Researcher: The target is a YlbF family regulator from a Syntrophomonadaceae bacterium.

Target sequence: MPLHEKYSSQMEAADQSIRDAIRAAQKAYVALEKAKASQIAYEIQHAEMEYQKAMKQLQAAQQHLPYVSAVQQMHFTQAQQMLQENAPQLQ

Starting antibody Fv, numbered sequentially along the heavy (H:) and light (L:) chains: VH: QVQLQQSAAELARPGASVKMSCKASGYTFTDYNIHWVKQRPGQGLEWIGYIYPDDGDAEYNQNFKDKTTLTADKSSSTAYMQLNSLTSEDSAVYYCARFPSGYSSDYWGQGTLVTVSA VL: DIVLTQSPASLAVSLGQRATISCRASESNKFLSDIEINWFQQTPGQPPKLLIYGNSELASGVPARFSGSGSGTDFSLNIHPMEEDDTAMYFCQQDMLLRNTFGGGTKLEIK

Modeller: All structures here are predicted, and each verdict on binding is computed from them rather than measured.

Researcher: I need something at least as good as the parent, our best design so far. Does H:Ser105 to Thr with L:Tyr53 to Leu and L:Glu57 to Ile clear that bar?

Modeller: No, it is predicted to fall short. Only framework residue L:Tyr53 has a steady contact in the parent, against target Leu3. The mutant has no reliable pose, leaving the cause unclear.

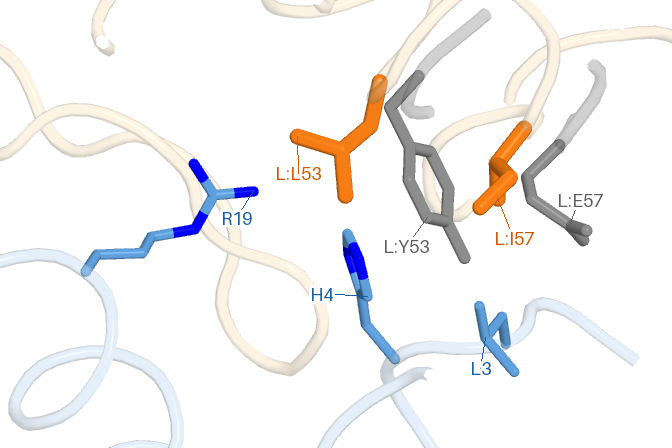
L:Tyr53 to Leu and L:Glu57 to Ile, with old side chains gray, new ones orange, and target Leu3, His4 and Arg19 blue. Each close-up shows one of several predicted models, with close polar atoms joined by dashes; some don't hold up in repeat predictions, and the text doesn't count them.

Researcher: Do H:Asp57 to Asn, L:Lys30 to Tyr and L:Phe31 to Asp leave predicted affinity intact?

Modeller: No, predicted affinity drops, and placement becomes uncertain. In CDR-L1, L:Phe31 lies against target Ala25, Gln26, Tyr29, Ala79 and Met82, a largely nonpolar patch that probably suits Asp poorly. H:Asp57 also loses the charge that pairs with target Lys27.

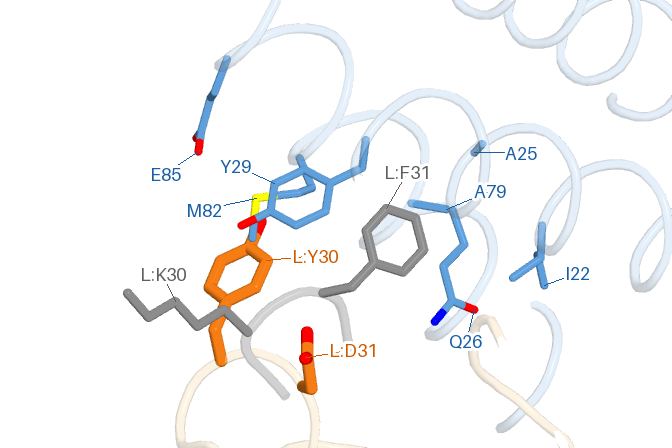
L:Phe31 to Asp and L:Lys30 to Tyr on the parent's pose, near target Tyr29 and Met82.

Researcher: How does H:Tyr50 to Thr with H:Gly102 to Tyr and L:Met96 to Tyr fare?

Modeller: Worse in the prediction, with no convincing pose. In the parent, the H:Gly102 backbone hydrogen-bonds to target Asp15 and L:Met96 rests on target His75. Two new rings may crowd these CDR3 sites.

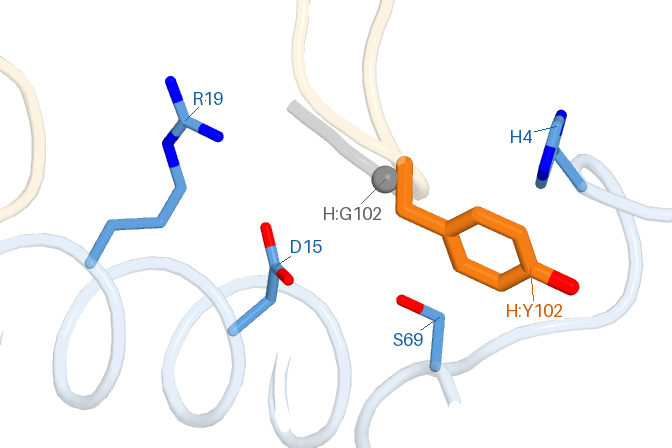
H:Gly102 to Tyr near target Asp15, Arg19 and Ser69.

Researcher: Is H:His35 to Trp with L:Ser33 to Asn and L:Met96 to Val a gain or a loss?

Modeller: Seemingly a loss, as modelled. The mutations alter the hydrogen-bond partner of target Gln78, L:Ser33, shorten L:Met96 and add bulk near target Arg23. Without a dependable pose, their effects are inseparable.

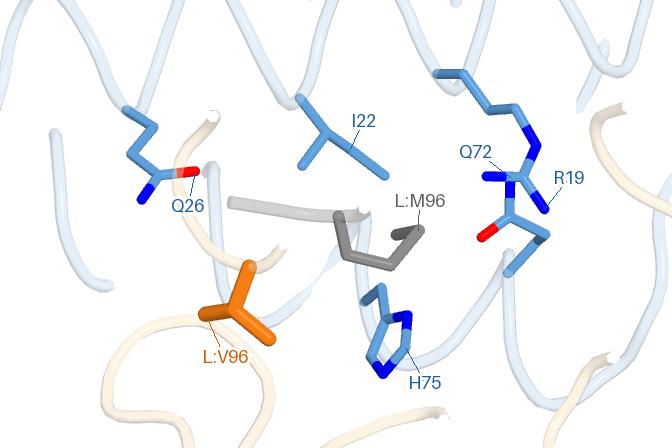
L:Met96 to Val on the parent's pose, near target Ile22 and His75.

Researcher: If built, would H:Tyr32 to Phe with H:Asn33 to Asp and L:Leu97 to Pro beat the parent?

Modeller: Most likely yes, the predictions say, so it becomes the parent. In CDR-H1, H:Asp33 turns a glancing contact with target Arg23 into a salt bridge, despite target Asp20 nearby. H:Phe32 adds target Glu12 to its Gln16 contact, and L:Pro97 moves from target Gln26 to Ile22 and Arg23. H:Tyr50 and H:Asp57 also engage that arginine, which may collectively explain the gain.

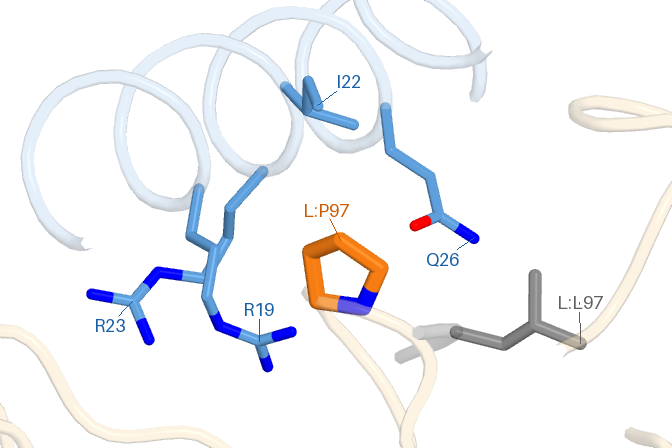
L:Leu97 to Pro near target Ile22, Arg23 and Gln26, with the old binder on the new pose.

Researcher: Should I prioritize H:Phe32 to Tyr with H:Tyr52 to Phe and H:Tyr103 to Asn?

Modeller: No, predicted binding falls. The CDR-H3 ring of H:Tyr103 covers target Met11, Glu12, Tyr67 and Val68, whereas Asn reaches only Glu12. That lost coverage is a plausible cause, though H:Tyr32 also leaves Glu12 and H:Phe52 cannot hydrogen-bond to target Asp20.

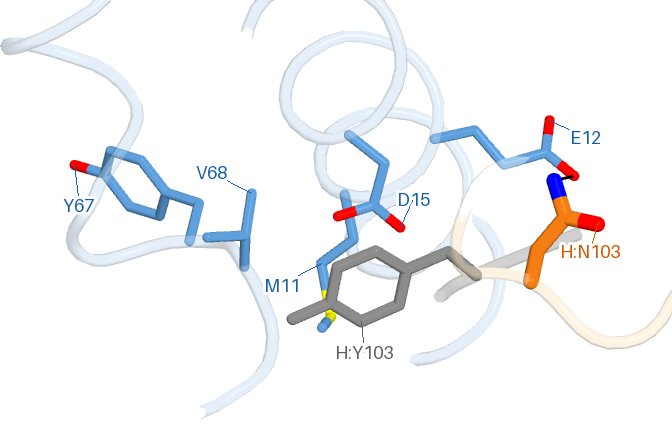
H:Tyr103 to Asn near target Met11, Glu12 and Tyr67.

Researcher: Does H:Arg98 to Ser with H:Ser101 to Tyr and L:Asn29 to Ser at least match the parent?

Modeller: No, it is expected to fall short. H:Ser101 hydrogen-bonds to target Asp15, while Tyr reaches target Ile22, Gln72 and His75 instead. The pose shifts, and H:Gly102 loses Asp15 too, suggesting the ring displaces the loop. The other two positions make only faint contact in the parent.

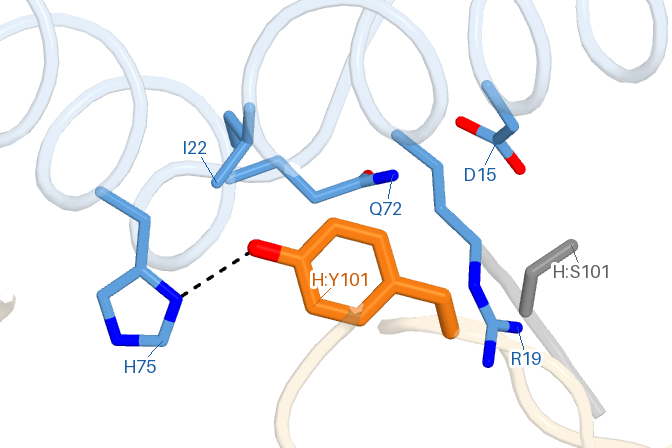
H:Ser101 to Tyr near target Asp15, Ile22 and His75.

Researcher: Is predicted affinity preserved with H:Tyr50 to Arg, L:Leu32 to Ile and L:Leu98 to Met?

Modeller: No, computed affinity drops. H:Tyr50 hydrogen-bonds to target Arg23, and Arg puts a probably repulsive positive charge there instead. L:Met98 also loses contact with Arg23, while L:Ile32 keeps target His75 but loses Gln78.

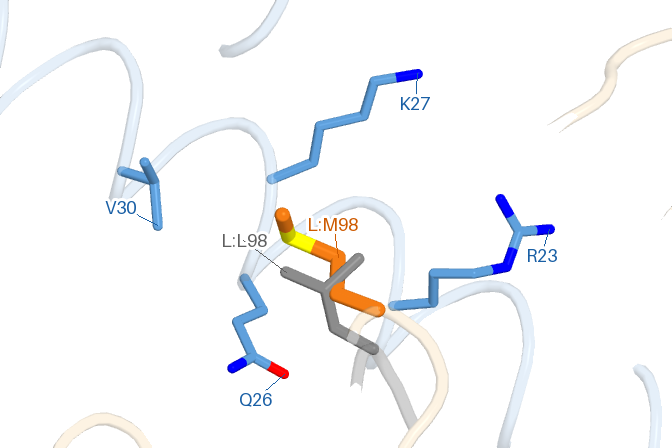
L:Leu98 to Met near target Arg23, Gln26 and Lys27.

Researcher: How does L:Leu32 to Ile fare alone?

Modeller: About equally in the prediction, so the parent stays. Its equally nonpolar side chain still rests on target His75, and losing Gln78 seems harmless. This points to the other two mutations for the previous loss.

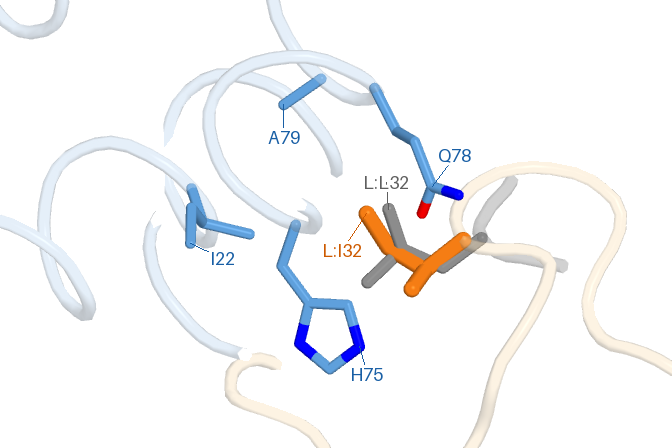
L:Leu32 to Ile near target His75 and Gln78.

Researcher: Is H:Tyr52 to Gln a gain or a loss?

Modeller: A predicted gain, and it carries forward. This CDR-H2 tyrosine packs against and hydrogen-bonds to target Asp20, which Gln only grazes. H:Ser101 gains target Arg19 and L:Leu32 gains target Ile22, but two salt bridges disappear. The contacts don't clearly explain the improvement.

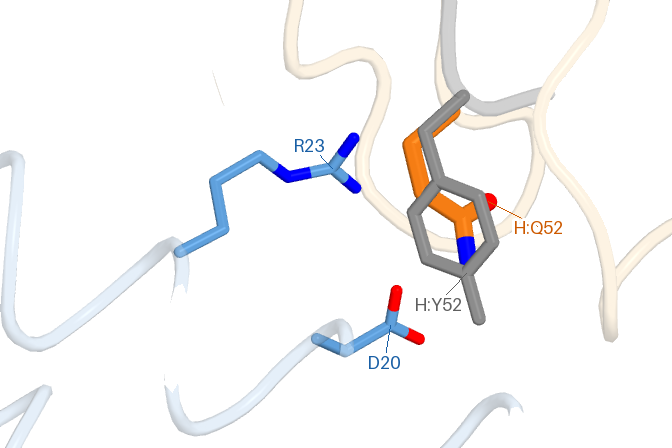
H:Tyr52 to Gln near target Asp20 and Arg23.

Researcher: Would H:Phe32 to Tyr with H:Tyr103 to Gly and L:Leu32 to Gly beat the parent?

Modeller: Probably not; it is predicted to be far worse, with no settled pose. H:Tyr103 covers target Tyr7, Met11, Glu12 and Asp15, and L:Leu32 covers target Ile22 and His75. Glycines remove both side chains and may loosen both loops.

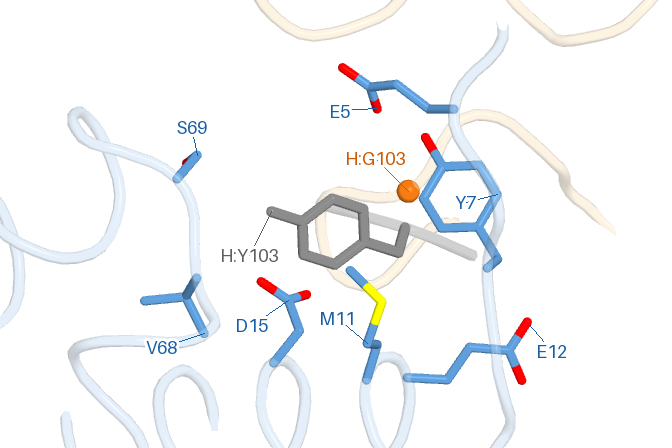
H:Tyr103 to Gly on the parent's pose, near target Met11, Glu12 and Asp15.

Researcher: Does H:Asp33 to Pro with L:Lys30 to Arg and L:Ser33 to Val deserve priority?

Modeller: Not particularly; predicted binding is about unchanged, and the parent stays. H:Pro33 gives up the salt bridge to target Arg23, but H:Asp57 forms one and the like-charge pairing with target Asp20 disappears, perhaps compensating. L:Val33 trades hydrogen bonds to target Gln78 for packing on His75. L:Arg30 remains peripheral.

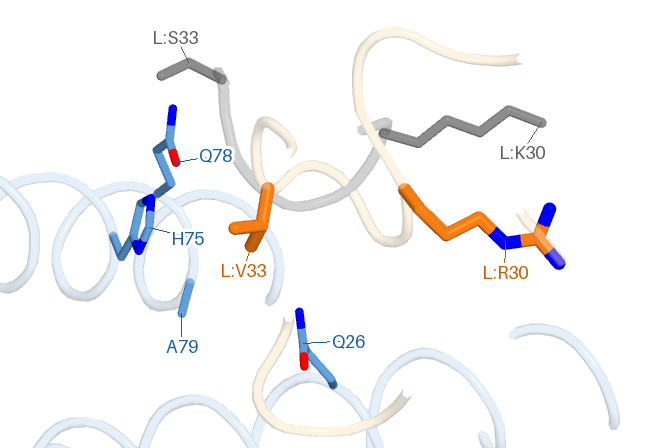
L:Ser33 to Val and L:Lys30 to Arg near target Gln26, His75 and Gln78, with the old binder on the new pose.

Researcher: Does H:Gly102 to Ser meet the parent's standard?

Modeller: Yes, it is predicted to match the parent, without replacing it. The backbone hydrogen bond to target Asp15 gives way to light contact with Asp15 and Ser69. A small side chain seems tolerated here.

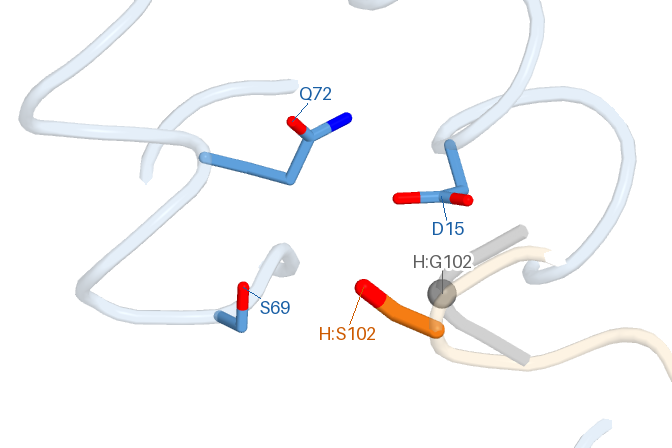
H:Gly102 to Ser near target Asp15, Ser69 and Gln72.

Researcher: Does H:Gly102 to Ser with L:Asp95 to Asn and L:Asn100 to Val leave predicted affinity intact?

Modeller: It actually increases in the model, and all three are kept. In CDR-L3, L:Asn95 replaces a salt bridge to target Arg19 with backbone and side-chain hydrogen bonds. L:Val100 has no steady contact. Since H:Ser102 alone is neutral, the gain presumably needs at least one light-chain mutation.

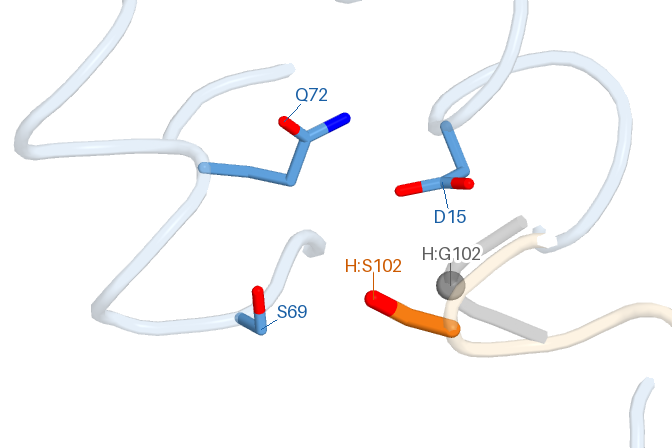
H:Gly102 to Ser beside target Asp15, Ser69 and Gln72.

Researcher: How does L:Leu32 to Ile with L:Asp34 to Leu and L:Met96 to Val fare?

Modeller: Worse, as computed. L:Leu34 gains packing on target Val71 and Met74 and bonds to His75 through its backbone. However, L:Ile32 loses target Ile22 and only brushes His75, L:Val96 makes little contact, and L:Phe31 leaves target Ala25. CDR-L1 may sit less snugly.

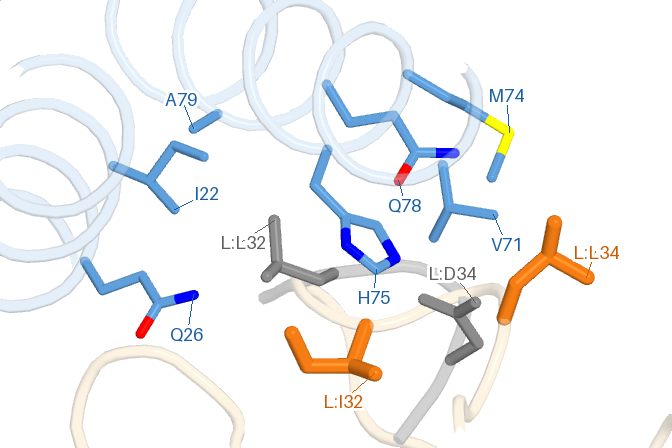
L:Asp34 to Leu and L:Leu32 to Ile near target Val71, Met74 and His75.

Researcher: Is H:Pro53 to Ala with H:Asp57 to Asn and L:Met96 to Val a gain or a loss?

Modeller: A large predicted loss. H:Asn57 gives up the salt bridge to target Lys27 and meets His46 in a shifted pose, where H:Asp55 approaches the like-charged target Glu50. H:Tyr50 loses its bond to target Arg23. H:Ala53 and L:Val96 make little or no contact, though either could alter loop shape.

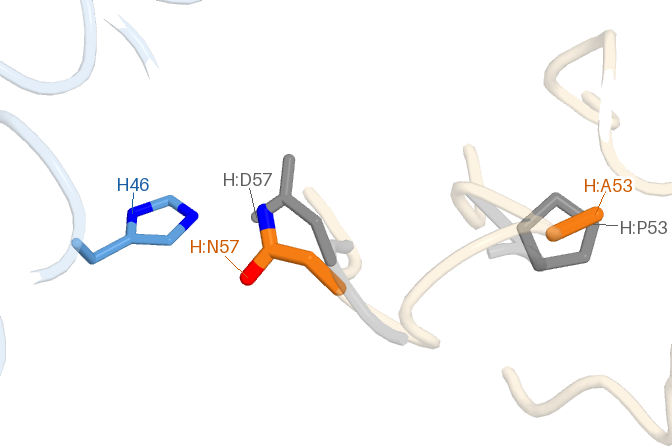
H:Asp57 to Asn and H:Pro53 to Ala with target His46, the old binder laid on the new pose.

Researcher: Would H:Ser104 to Gly with L:Leu32 to Ile and L:Arg99 to Pro beat the parent?

Modeller: Most likely yes, by prediction, and it becomes the parent. L:Ile32 leaves target Ile22 and spans His75, Gln78 and Ala79. H:Gly104 drops a contact with target Glu12, and L:Pro99 has no steady partner. CDR-H1 gains contacts with target Ala13 and Gln16, although salt bridges to Arg23 and Lys27 go. With L:Ile32 previously neutral alone, the Gly and Pro may be reshaping the loops.

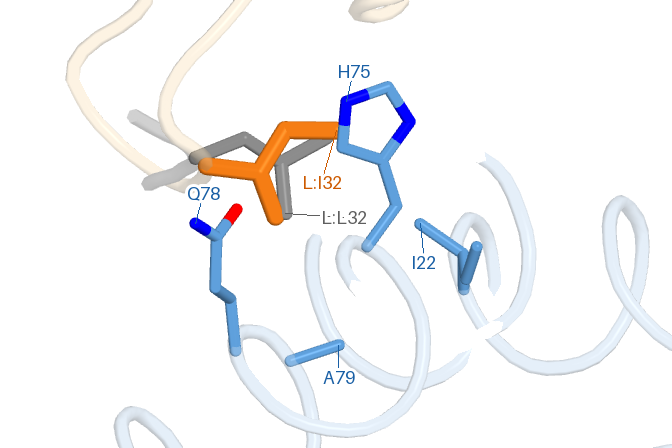
L:Leu32 to Ile near target His75, Gln78 and Ala79.

Researcher: Should I prioritize H:Tyr103 to Phe with L:Ile32 to Leu and L:Pro97 to Glu?

Modeller: No, modelled binding falls. H:Phe103 keeps its packing but lacks the hydroxyl, losing hydrogen bonds to the backbone of target Tyr67 and Ser69. L:Leu32 loses target Ala79, and L:Glu97 packs on target Gln26 but removes proline's rigidity. Any of these could contribute.

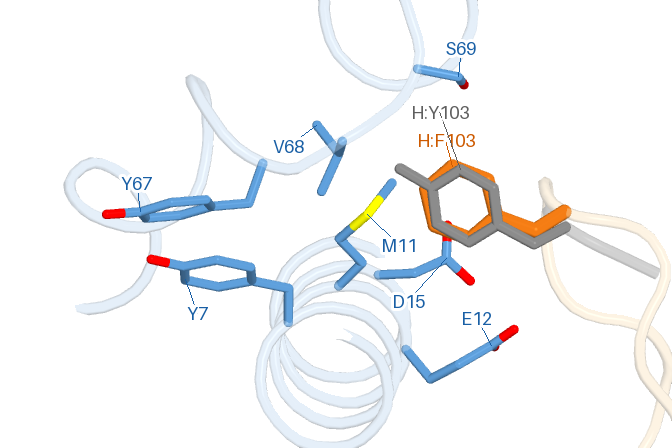
H:Tyr103 to Phe near target Met11, Tyr67 and Ser69.

Researcher: Which design comes out best, and what does this target want?

Modeller: The mutant that adds H:Gly104, L:Ile32 and L:Pro99 is predicted to bind far better than the start, with a confident interface. It also carries H:Phe32, H:Asp33, H:Gln52, H:Ser102, L:Asn95, L:Pro97 and L:Val100.

Its sequence: VH: QVQLQQSAAELARPGASVKMSCKASGYTFTDFDIHWVKQRPGQGLEWIGYIQPDDGDAEYNQNFKDKTTLTADKSSSTAYMQLNSLTSEDSAVYYCARFPSSYGSDYWGQGTLVTVSA VL: DIVLTQSPASLAVSLGQRATISCRASESNKFISDIEINWFQQTPGQPPKLLIYGNSELASGVPARFSGSGSGTDFSLNIHPMEEDDTAMYFCQQNMPLPVTFGGGTKLEIK

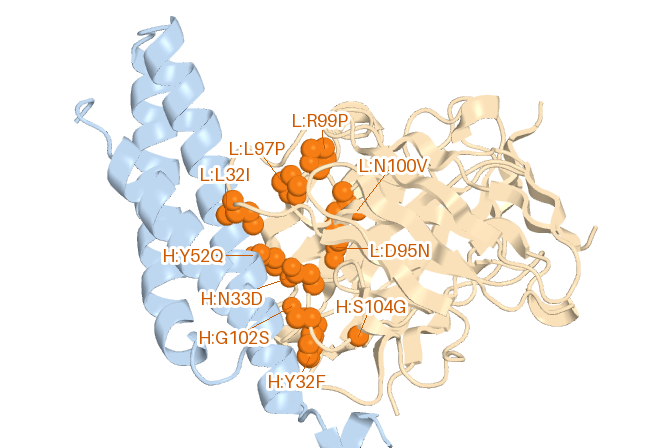
The final complex, with the target pale blue, the binder pale orange and side chains differing from the start as orange spheres.

The predictions favor two aromatic anchors. H:Tyr103 packs on target Met11, Glu12 and Asp15 while bonding to the loop backbone at Tyr67 and Ser69, and L:Phe31 covers the patch around target Tyr29 and Met82. They also favor small polar residues at H:101 and H:102 near target Glu12 and Asp15, H:Phe32 and H:Asp33 against target Gln16, and Leu or Ile at L:32 against target His75.

Around target Arg19, Arg23 and Lys27, they favor acidic or neutral partners: salt bridges from L:Glu36 and H:Glu59, hydrogen bonds from L:Asn95, and packing from H:Tyr50, L:Met96 and L:Leu98. Improved mutants can lose salt bridges, so overall fit seems to matter more.

The predictions argue against stripping either anchor, adding rings at H:101 or H:102, placing positive charge beside target Arg23, or replacing L:Met96, though all these warnings come from combined mutations.